The starting design was an antibody Fv, one heavy-chain and one light-chain variable domain, set against a DUF2442 domain-containing protein from Acidimicrobiales. No binding was measured for this account: every structure and every effect described here is a computed prediction.

Target: MDASRPPQAVEVQARQPFKLWIRFDDGVSGIVDLAEWSTRGVFTAWSDVSFFRTAHVRPYGAIAWGQDDALELDPTSMYMDLTGKSFEDLHPKPWPDLVS
Starting design: VH: QVQLVQSGAEVKKPGSSVKVSCKASGGIFRRLYISWVRQAPGQGLEWMGGIFPSSGTANYAQKFQGRVTITADESTSTAYMELSSLRSEDTAVYYCARSPYTTTKDDDGGVWGQGTMVTVSS VL: QSVLTQPPSVSGAPGQRVTISCTGGNSDDDDDYFVHWYQQLPGAAPKLLIYGDDILESGVPDRFSGSQSGTSASLAITGLQADDEADYYCQSEDFTKNVKFFGGGTQLTVL

The two are predicted to dock like this:
């Protein structure tokens, strides 16, 4: 069946510096380097190693930090970076092609 | 508090199959990764495989590929491990365990079931 | 495939420090291992002590610690107590194949 949903993040582990290991429920995993974001706005909170280590997965797969989920990221772009897949590869058409 | 409760001990004949259950409570089942690990008497721990209940994607150790089937039922929050073509060397305690990696902030990682003794003898 | 090597046994006196090593085979050029440590008391299921190399599981005393360098990891126990007598296992994973491996286990005796 090709009407599957995009893979969801299910496991994370913070690694230094500013890296996340992420695993999705299709078994794809990898390291994502977040250093570019660490000097921007609210993400400067990541400079506190104890805070960065609070990385966890929310019920619908967002990556969050802090006891109140104060910072969040959608991991879809991370999955695309890890696999090379496009947005269209992850969101199949609502109806089949009329070819053949 | 996440808990994993396994089905009871089994005695099996060589050549048969066994299916062990692992029921999760106190957490969100679909967000777990459940592994199956066995330990023969006096021996170390041996990882057999695991499953992401949310996708049904299972992974298997090469040694068990073709003999083990791991499944999950979200409606009952239960994972299953079925081992076929049993031999006396399969006599062991079989554990289910959840992944130690961070999943949610409310879950205790690395929780293990109590173990299920499977004895294979004629 | 990958092999995690632990000493079969270690021993120490009460109050002393012991370490248990866990070394992987020479498999790949770049992987940081995630190494997890488990304690198994006689007759019990294993219990997580350390995950992600050096993160202490909730409720585990801080006299337990973990470290990792390259393909080598170490569990250290300070202030050794009689109740620490157990089997200890390291565990890592091949993320390319999504398969996990346990070390052979180390029996700790408290003399």
């Amino acid at each position: 069946m090709d009407a599957s949903r995009p893979p969801q993040a299910v496991e994370v582990q913070a690694r230094q510096p500013f890296k996340l290991w992420i695993r999705f429920d299709d078994g794809v995993s990898g390291i994502v380097d977040l250093a570019e974001w660490s000097t921007r706005g609210v993400f400067t909170a990541w400079s506190d190693v104890s805070f960065f280590r609070t990385a966890h997965v929310r019920p619908y797969g967002a990556i969050a930090w802090g006891q109140d989920d104060a910072l969040e990221l959608d991991p879809t772009s991370m999955y695309m970076d890890l696999t090379g897949k496009s947005f269209e590869d992850l969101h199949p058409k609502p109806w089949p092609d009329l070819v053949s | 508090q996440v808990q994993l409760v396994q089905s009871g001990a089994e005695v099996k004949k060589p050549g048969s199959s066994v299916k062990v259950s692992c029921k999760a409570s106190g957490g969100i089942f679909r967000r777990l990764y459940i592994s199956w690990v066995r330990q023969a008497p006096g021996q170390g721990l041996e990882w057999m495989g695991g499953i992401f209940p949310s996708s049904g994607t299972a992974n298997y150790a090469q040694k068990f590929q073709g003999r083990v089937t791991i499944t999950a039922d979200e409606s009952t929050s239960t994972a299953y491990m079925e081992l076929s073509s049993l031999r006396s060397e399969d006599t062991a305690v079989y554990y289910c365990a959840r992944s130690p990696y961070t999943t949610t902030k409310d879950d205790d990682g690395g929780v293990w079931g109590q173990g299920t003794m499977v004895t294979v003898s004629s | 495939q990958s092999v995690l090597t632990q000493p079969p046994s270690v021993s120490g006196a009460p109050g002393q420090r012991v370490t248990i090593s866990c070394t992987g085979g020479n498999s790949d050029d770049d992987d940081d291992y995630f190494v997890h440590w488990y304690q198994q008391l006689p007759g019990a299921a294993p219990k997580l002590l350390i995950y992600g190399d050096d993160i202490l599981e909730s409720g585990v005393p801080d006299r337990f610690s973990g470290s990792q360098s390259g393909t080598s990891a170490s569990l250290a126990i300070t202030g050794l107590q009689a109740d620490d007598e157990a089997d200890y296992y390291c565990q890592s994973e091949d993320f390319t194949k999504n398969v996990k491996f346990f070390g052979g286990g180390t029996q700790l005796t408290v003399l």

Residues are numbered sequentially along each chain as shown. In the starting model, both chains met the target. Heavy-chain Phe52, Ser54 and Ser55, in CDR-H2, gathered around the target's Asp25, with Phe52 also touching Val10, Arg23 and Gly27. In CDR-H3, heavy-chain Tyr101 packed on Glu11 and Trp21, while Lys105 reached His56, Gln67 and Asp69. On the light chain, Phe34 (CDR-L1) and Phe95 (CDR-L3) lay against Trp21, and the acidic residues Asp53 and Glu93 paired with the target's Arg15 and Arg23. This design was the first running best.

The first mutant carried heavy-chain S55Y/K105P, and its predicted affinity decreased greatly. Ser55 had packed on the target's Asp25 and hydrogen-bonded to its backbone; Lys105 had formed a salt bridge with Asp69. The mutant's pose was too uncertain to show what replaced these contacts, and the pair could not be separated. The starting design stayed the running best.

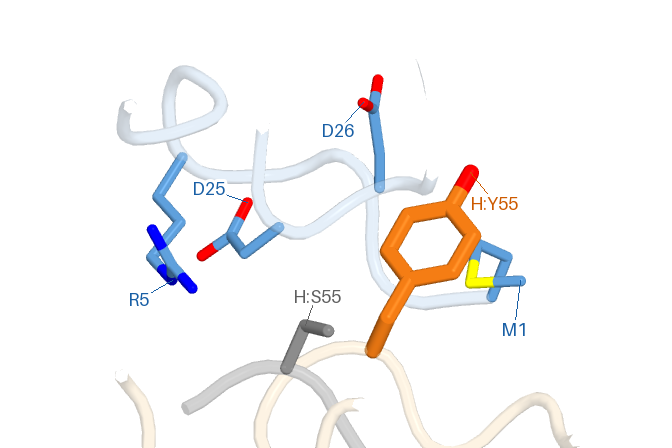
Heavy-chain S55Y near target residues Met1, Arg5, Asp25 and Asp26, with the old side chain gray, the new one orange and the target's residues blue. Here and below, any dashes link polar atoms that lie close in one sampled model; only those that persist from model to model count as bonds in the text.

Next came heavy-chain S55Y alone, and again predicted affinity decreased greatly. The CDR-H2 mutation was therefore enough by itself to cause a large loss. Tyrosine is much bulkier than serine, so it may not have suited the place beside Asp25, but the model gave no dependable view of it. The running best was unchanged.

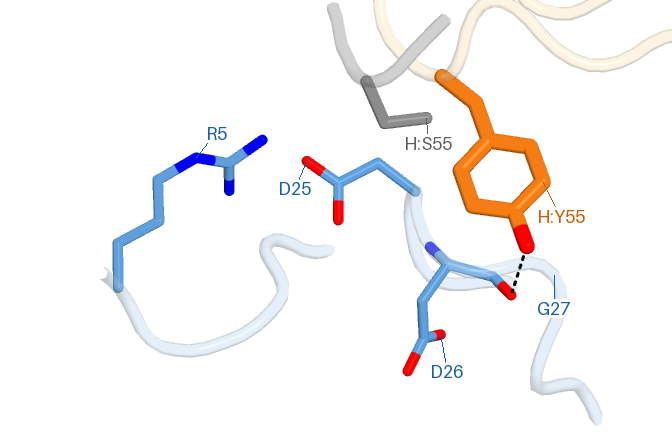
Heavy-chain S55Y with target residues Arg5, Asp25, Asp26 and Gly27.

On the light chain, F95V was tried in CDR-L3. Predicted affinity decreased greatly. Phe95 had packed on the target's Trp21; valine is also nonpolar, but it is smaller and has no aromatic ring, which probably left Trp21 with a poorer partner. The new contacts could not be placed reliably, and the starting design was kept.

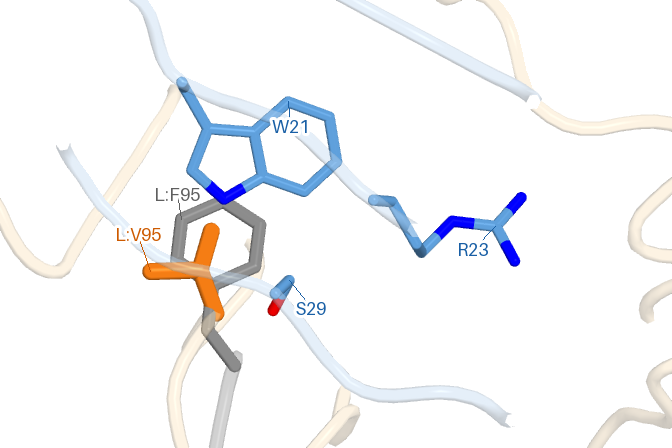
Light-chain F95V with target residues Trp21, Arg23 and Ser29.

For heavy-chain F52M, in CDR-H2, predicted affinity was essentially unchanged. Methionine still packed on Arg23, Asp25 and Gly27, exchanging Val10 for Asp26, so a flexible nonpolar side chain seemed an adequate substitute. Nearby, Ser55 lost its hydrogen bond to the Asp25 backbone while Ser54 gained one there. That bond from Ser55 may therefore not be the whole reason position 55 matters. The mutation was not carried forward.

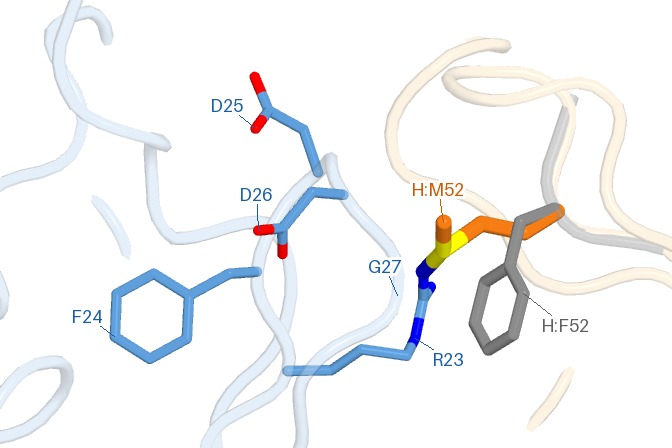
Heavy-chain F52M with target residues Arg23, Phe24, Asp25, Asp26 and Gly27.

The mutant with heavy-chain S55Y/T102R had greatly decreased predicted affinity. Thr102, in CDR-H3, had made only slight contact with the target's Val10 and Glu11. Since S55Y alone had already brought a large loss, this result said little about T102R, and the uncertain pose added nothing. The running best stood.

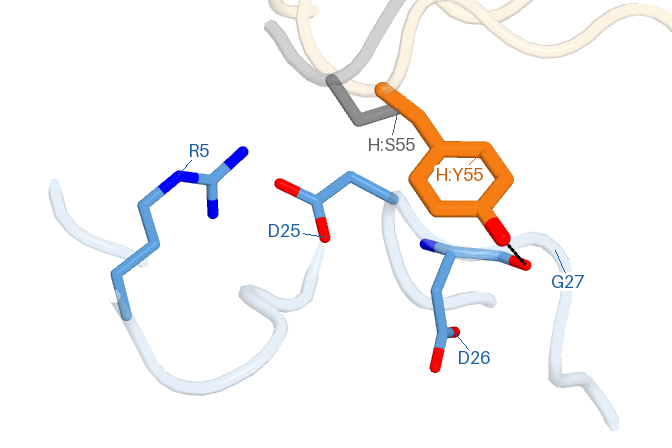
Heavy-chain S55Y with target residues Arg5, Asp25, Asp26 and Gly27.

Light-chain F95M returned to CDR-L3, and predicted affinity decreased greatly. Methionine is larger than valine and still nonpolar, yet it fared no better in place of Phe95. What both replacements lacked was an aromatic ring, the likeliest thing for Trp21 to miss. No reliable contacts were available to test that idea, and the starting design remained in place.

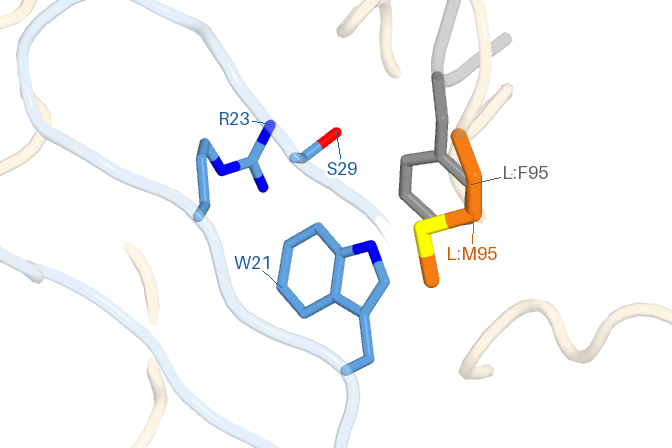
Light-chain F95M with target residues Trp21, Arg23 and Ser29.

With heavy-chain Y33F/K105P, predicted affinity decreased, though not as severely as in the largest losses. Position 33, in CDR-H1, touched the target's Glu11 only lightly before and after. Position 105 changed more: lysine's packing on His56, hydrogen bond to the Gln67 backbone and salt bridge with Asp69 all disappeared, and proline made no lasting contact. A backbone pairing between heavy-chain Thr103 and Val57 was lost too. The lost charge pairing may have contributed, but the mutations were not tested apart. Neither was kept.

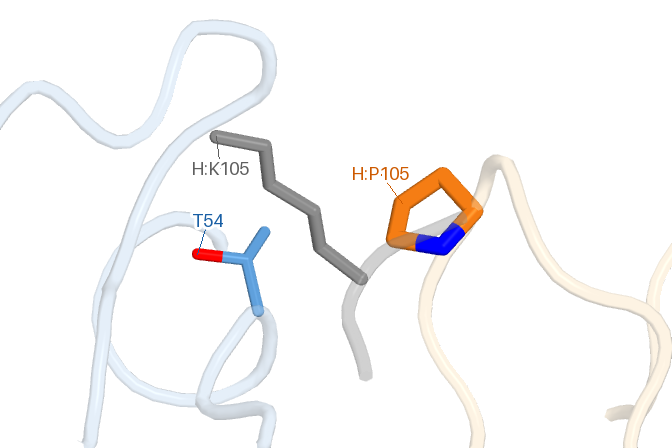
Heavy-chain K105P with target residue Thr54.

Heavy-chain R31I, in CDR-H1, increased predicted affinity and became the new running best. Both arginine and isoleucine packed on the target's Pro59, so the partner stayed the same while the chemistry changed. An uncharged, nonpolar side chain probably suits proline better than a charged one. Every later mutant was built on this isoleucine.

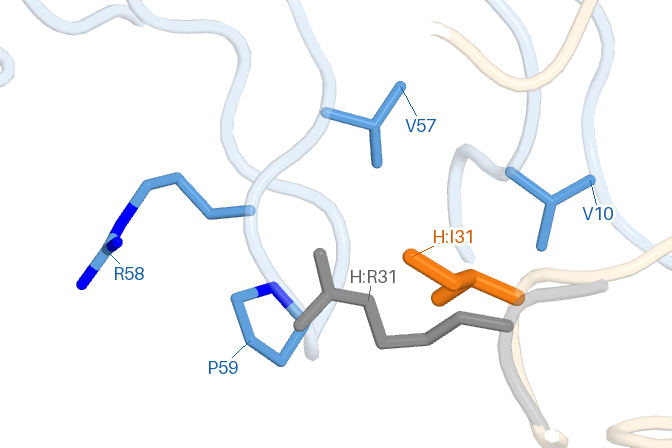
Heavy-chain R31I with target residues Val10, Val57, Arg58 and Pro59.

Heavy-chain S55Y was then repeated on the new background, and predicted affinity decreased greatly. This time the model showed tyrosine packing on Asp25 and Asp26. Gone were Ser55's hydrogen bond to the Asp25 backbone and its backbone pairing with Met1. Neighbors shifted as well, with heavy-chain Ile31 moving from Pro59 to Val10. Extra packing evidently did not make up for these changes, perhaps because tyrosine was too large. The R31I design remained the running best.

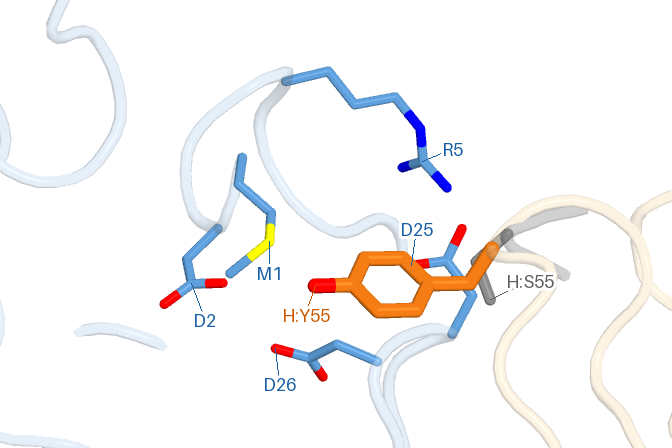
Heavy-chain S55Y with target residues Met1, Asp2, Arg5, Asp25 and Asp26.

Light-chain F34E, in CDR-L1, decreased predicted affinity greatly. Phe34 had packed on the target's Gln13, Arg15 and Trp21. Glutamate could in principle attract Arg15, but it offers a charge where Trp21 had an aromatic neighbor, which is the probable drawback. Its own contacts could not be modelled with confidence. The running best was retained.

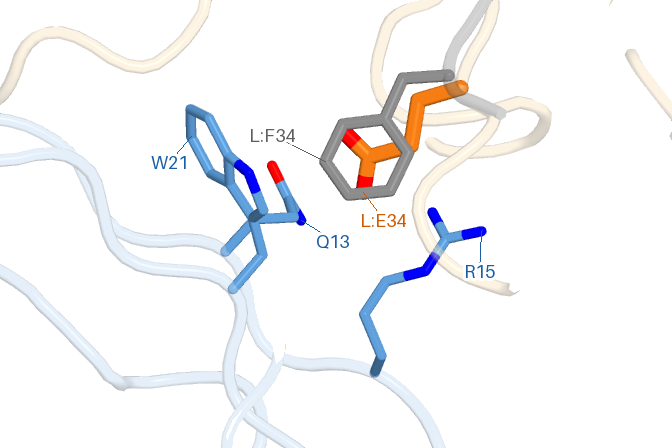
Light-chain F34E with target residues Gln13, Arg15 and Trp21.

Heavy-chain S55G took position 55 in the opposite direction, toward a smaller residue, and predicted affinity again decreased greatly. Glycine has no side chain with which to replace serine's hydrogen bond to the Asp25 backbone, a plausible part of the loss. The pose was too uncertain to confirm it, and serine stayed.

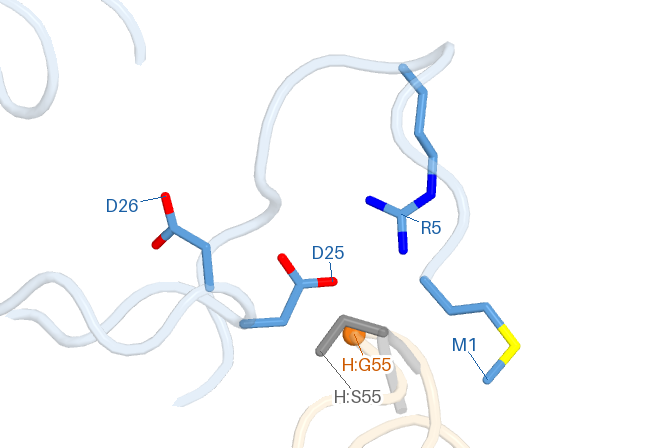
Heavy-chain S55G with target residues Met1, Arg5, Asp25 and Asp26.

Light-chain Y51S, a framework mutation, left predicted affinity about level. Tyrosine and serine each made only faint contact with the target's Gln13, which fits the small effect. Heavy-chain Thr102 gained a backbone pairing and packing with Val12, but no overall gain was predicted. The mutation was not carried forward.

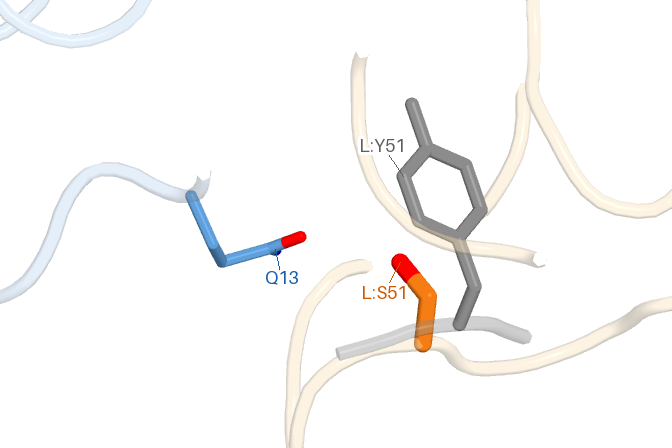
Light-chain Y51S with target residue Gln13.

Heavy-chain G56Q, in CDR-H2, also produced no real change in predicted affinity. Neither glycine nor glutamine held a steady contact with the target, so the position appeared to lie outside the working interface, although its neighbor Ser55 lay within it. Glycine was kept.

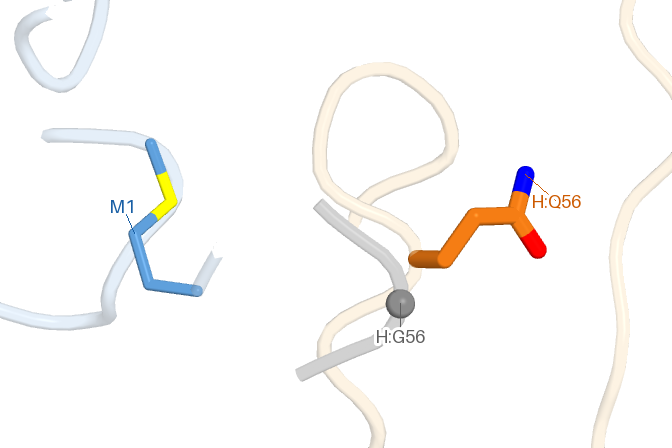
Heavy-chain G56Q with target residue Met1.

In the mutant with heavy-chain F52Y/S54D, both in CDR-H2, predicted affinity decreased greatly. Phe52 had packed on Val10, Arg23, Asp25 and Gly27, while Ser54's side chain had hydrogen-bonded to Asp25 and its backbone to Arg5. An aspartate placed near the target's Asp25 could bring two negative charges together, but the unclear pose and paired mutations left the cause open. The running best did not change.

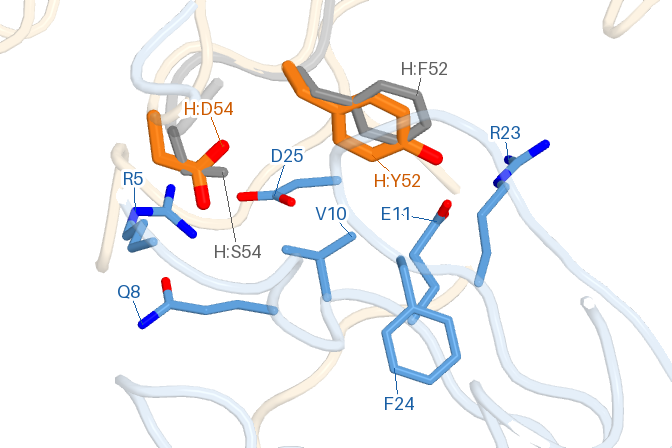
Heavy-chain F52Y/S54D with target residues Arg5, Gln8, Val10, Glu11, Arg23, Phe24 and Asp25.

Heavy-chain T102R/K105P, both in CDR-H3, increased predicted affinity and became the new running best, joining R31I. Arg102 made only light contact with His56 and Val57, where Thr102 had brushed Glu11. Pro105 gave up lysine's salt bridge with Asp69 but packed on Thr54, His56 and Gln67. That compact packing may have helped, yet neither mutation can claim the gain alone.

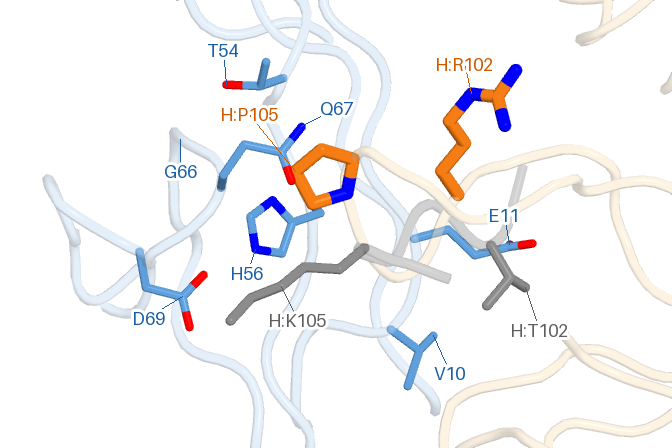
Heavy-chain T102R/K105P with target residues Val10, Glu11, Thr54, His56, Gly66, Gln67 and Asp69.

Heavy-chain S55Y joined light-chain D32L in the following mutant, and predicted affinity decreased greatly. Tyr55 packed on Asp25 and Asp26 but lost serine's hydrogen bond to the Asp25 backbone. In CDR-L1, Asp32 had packed on the target's Ile31, whereas leucine found no steady contact. S55Y had brought large losses by itself, so the share due to D32L is unknown. The running best was kept.

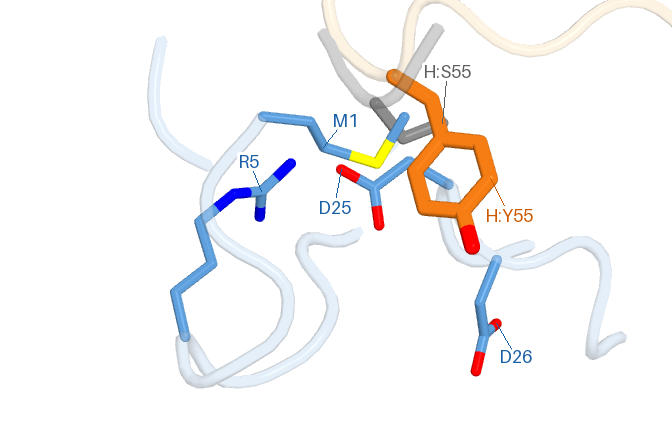
Heavy-chain S55Y with target residues Met1, Arg5, Asp25 and Asp26.

The overall best was thus the starting design with heavy-chain R31I/T102R/K105P. Its predicted affinity was increased greatly over the start, though its modelled interface earned only moderate confidence.

Final design: VH: QVQLVQSGAEVKKPGSSVKVSCKASGGIFRILYISWVRQAPGQGLEWMGGIFPSSGTANYAQKFQGRVTITADESTSTAYMELSSLRSEDTAVYYCARSPYRTTPDDDGGVWGQGTMVTVSS VL: QSVLTQPPSVSGAPGQRVTISCTGGNSDDDDDYFVHWYQQLPGAAPKLLIYGDDILESGVPDRFSGSQSGTSASLAITGLQADDEADYYCQSEDFTKNVKFFGGGTQLTVL

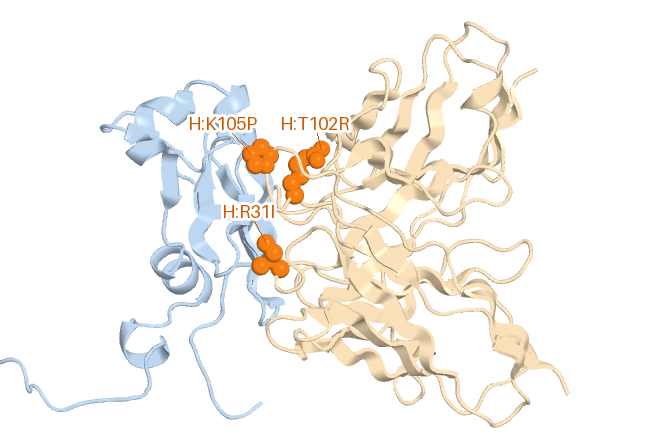
The whole final complex, with the target pale blue, the binder pale orange and the side chains that differ from the start shown as orange spheres.

Taken together, the predictions favor a binder that gives the target's Trp21 aromatic company: phenylalanine at light-chain 95, where valine and methionine both failed to substitute, and at light-chain 34, where glutamate did. Beside Asp25, they favor serine at heavy-chain 55; tyrosine and glycine both brought large predicted losses, for reasons the contacts only partly explain. Heavy-chain 52 suits a nonpolar side chain, phenylalanine or methionine, while tyrosine there remains unjudged because it was tried only with S54D. Facing Pro59, heavy-chain 31 favors isoleucine over arginine.

Heavy-chain 105 calls for more caution. Proline accompanied losses in two earlier pairs and a gain beside T102R, so its value may depend on its surroundings. Light-chain Asp53 and Glu93 match the target's Arg15 and Arg23 in charge, which makes them sensible to keep, though neither was tested. Light-chain 51 and heavy-chain 56 tolerated the changes tried and offer little leverage. The main things to avoid are replacing the aromatic residues facing Trp21 and altering heavy-chain Ser55.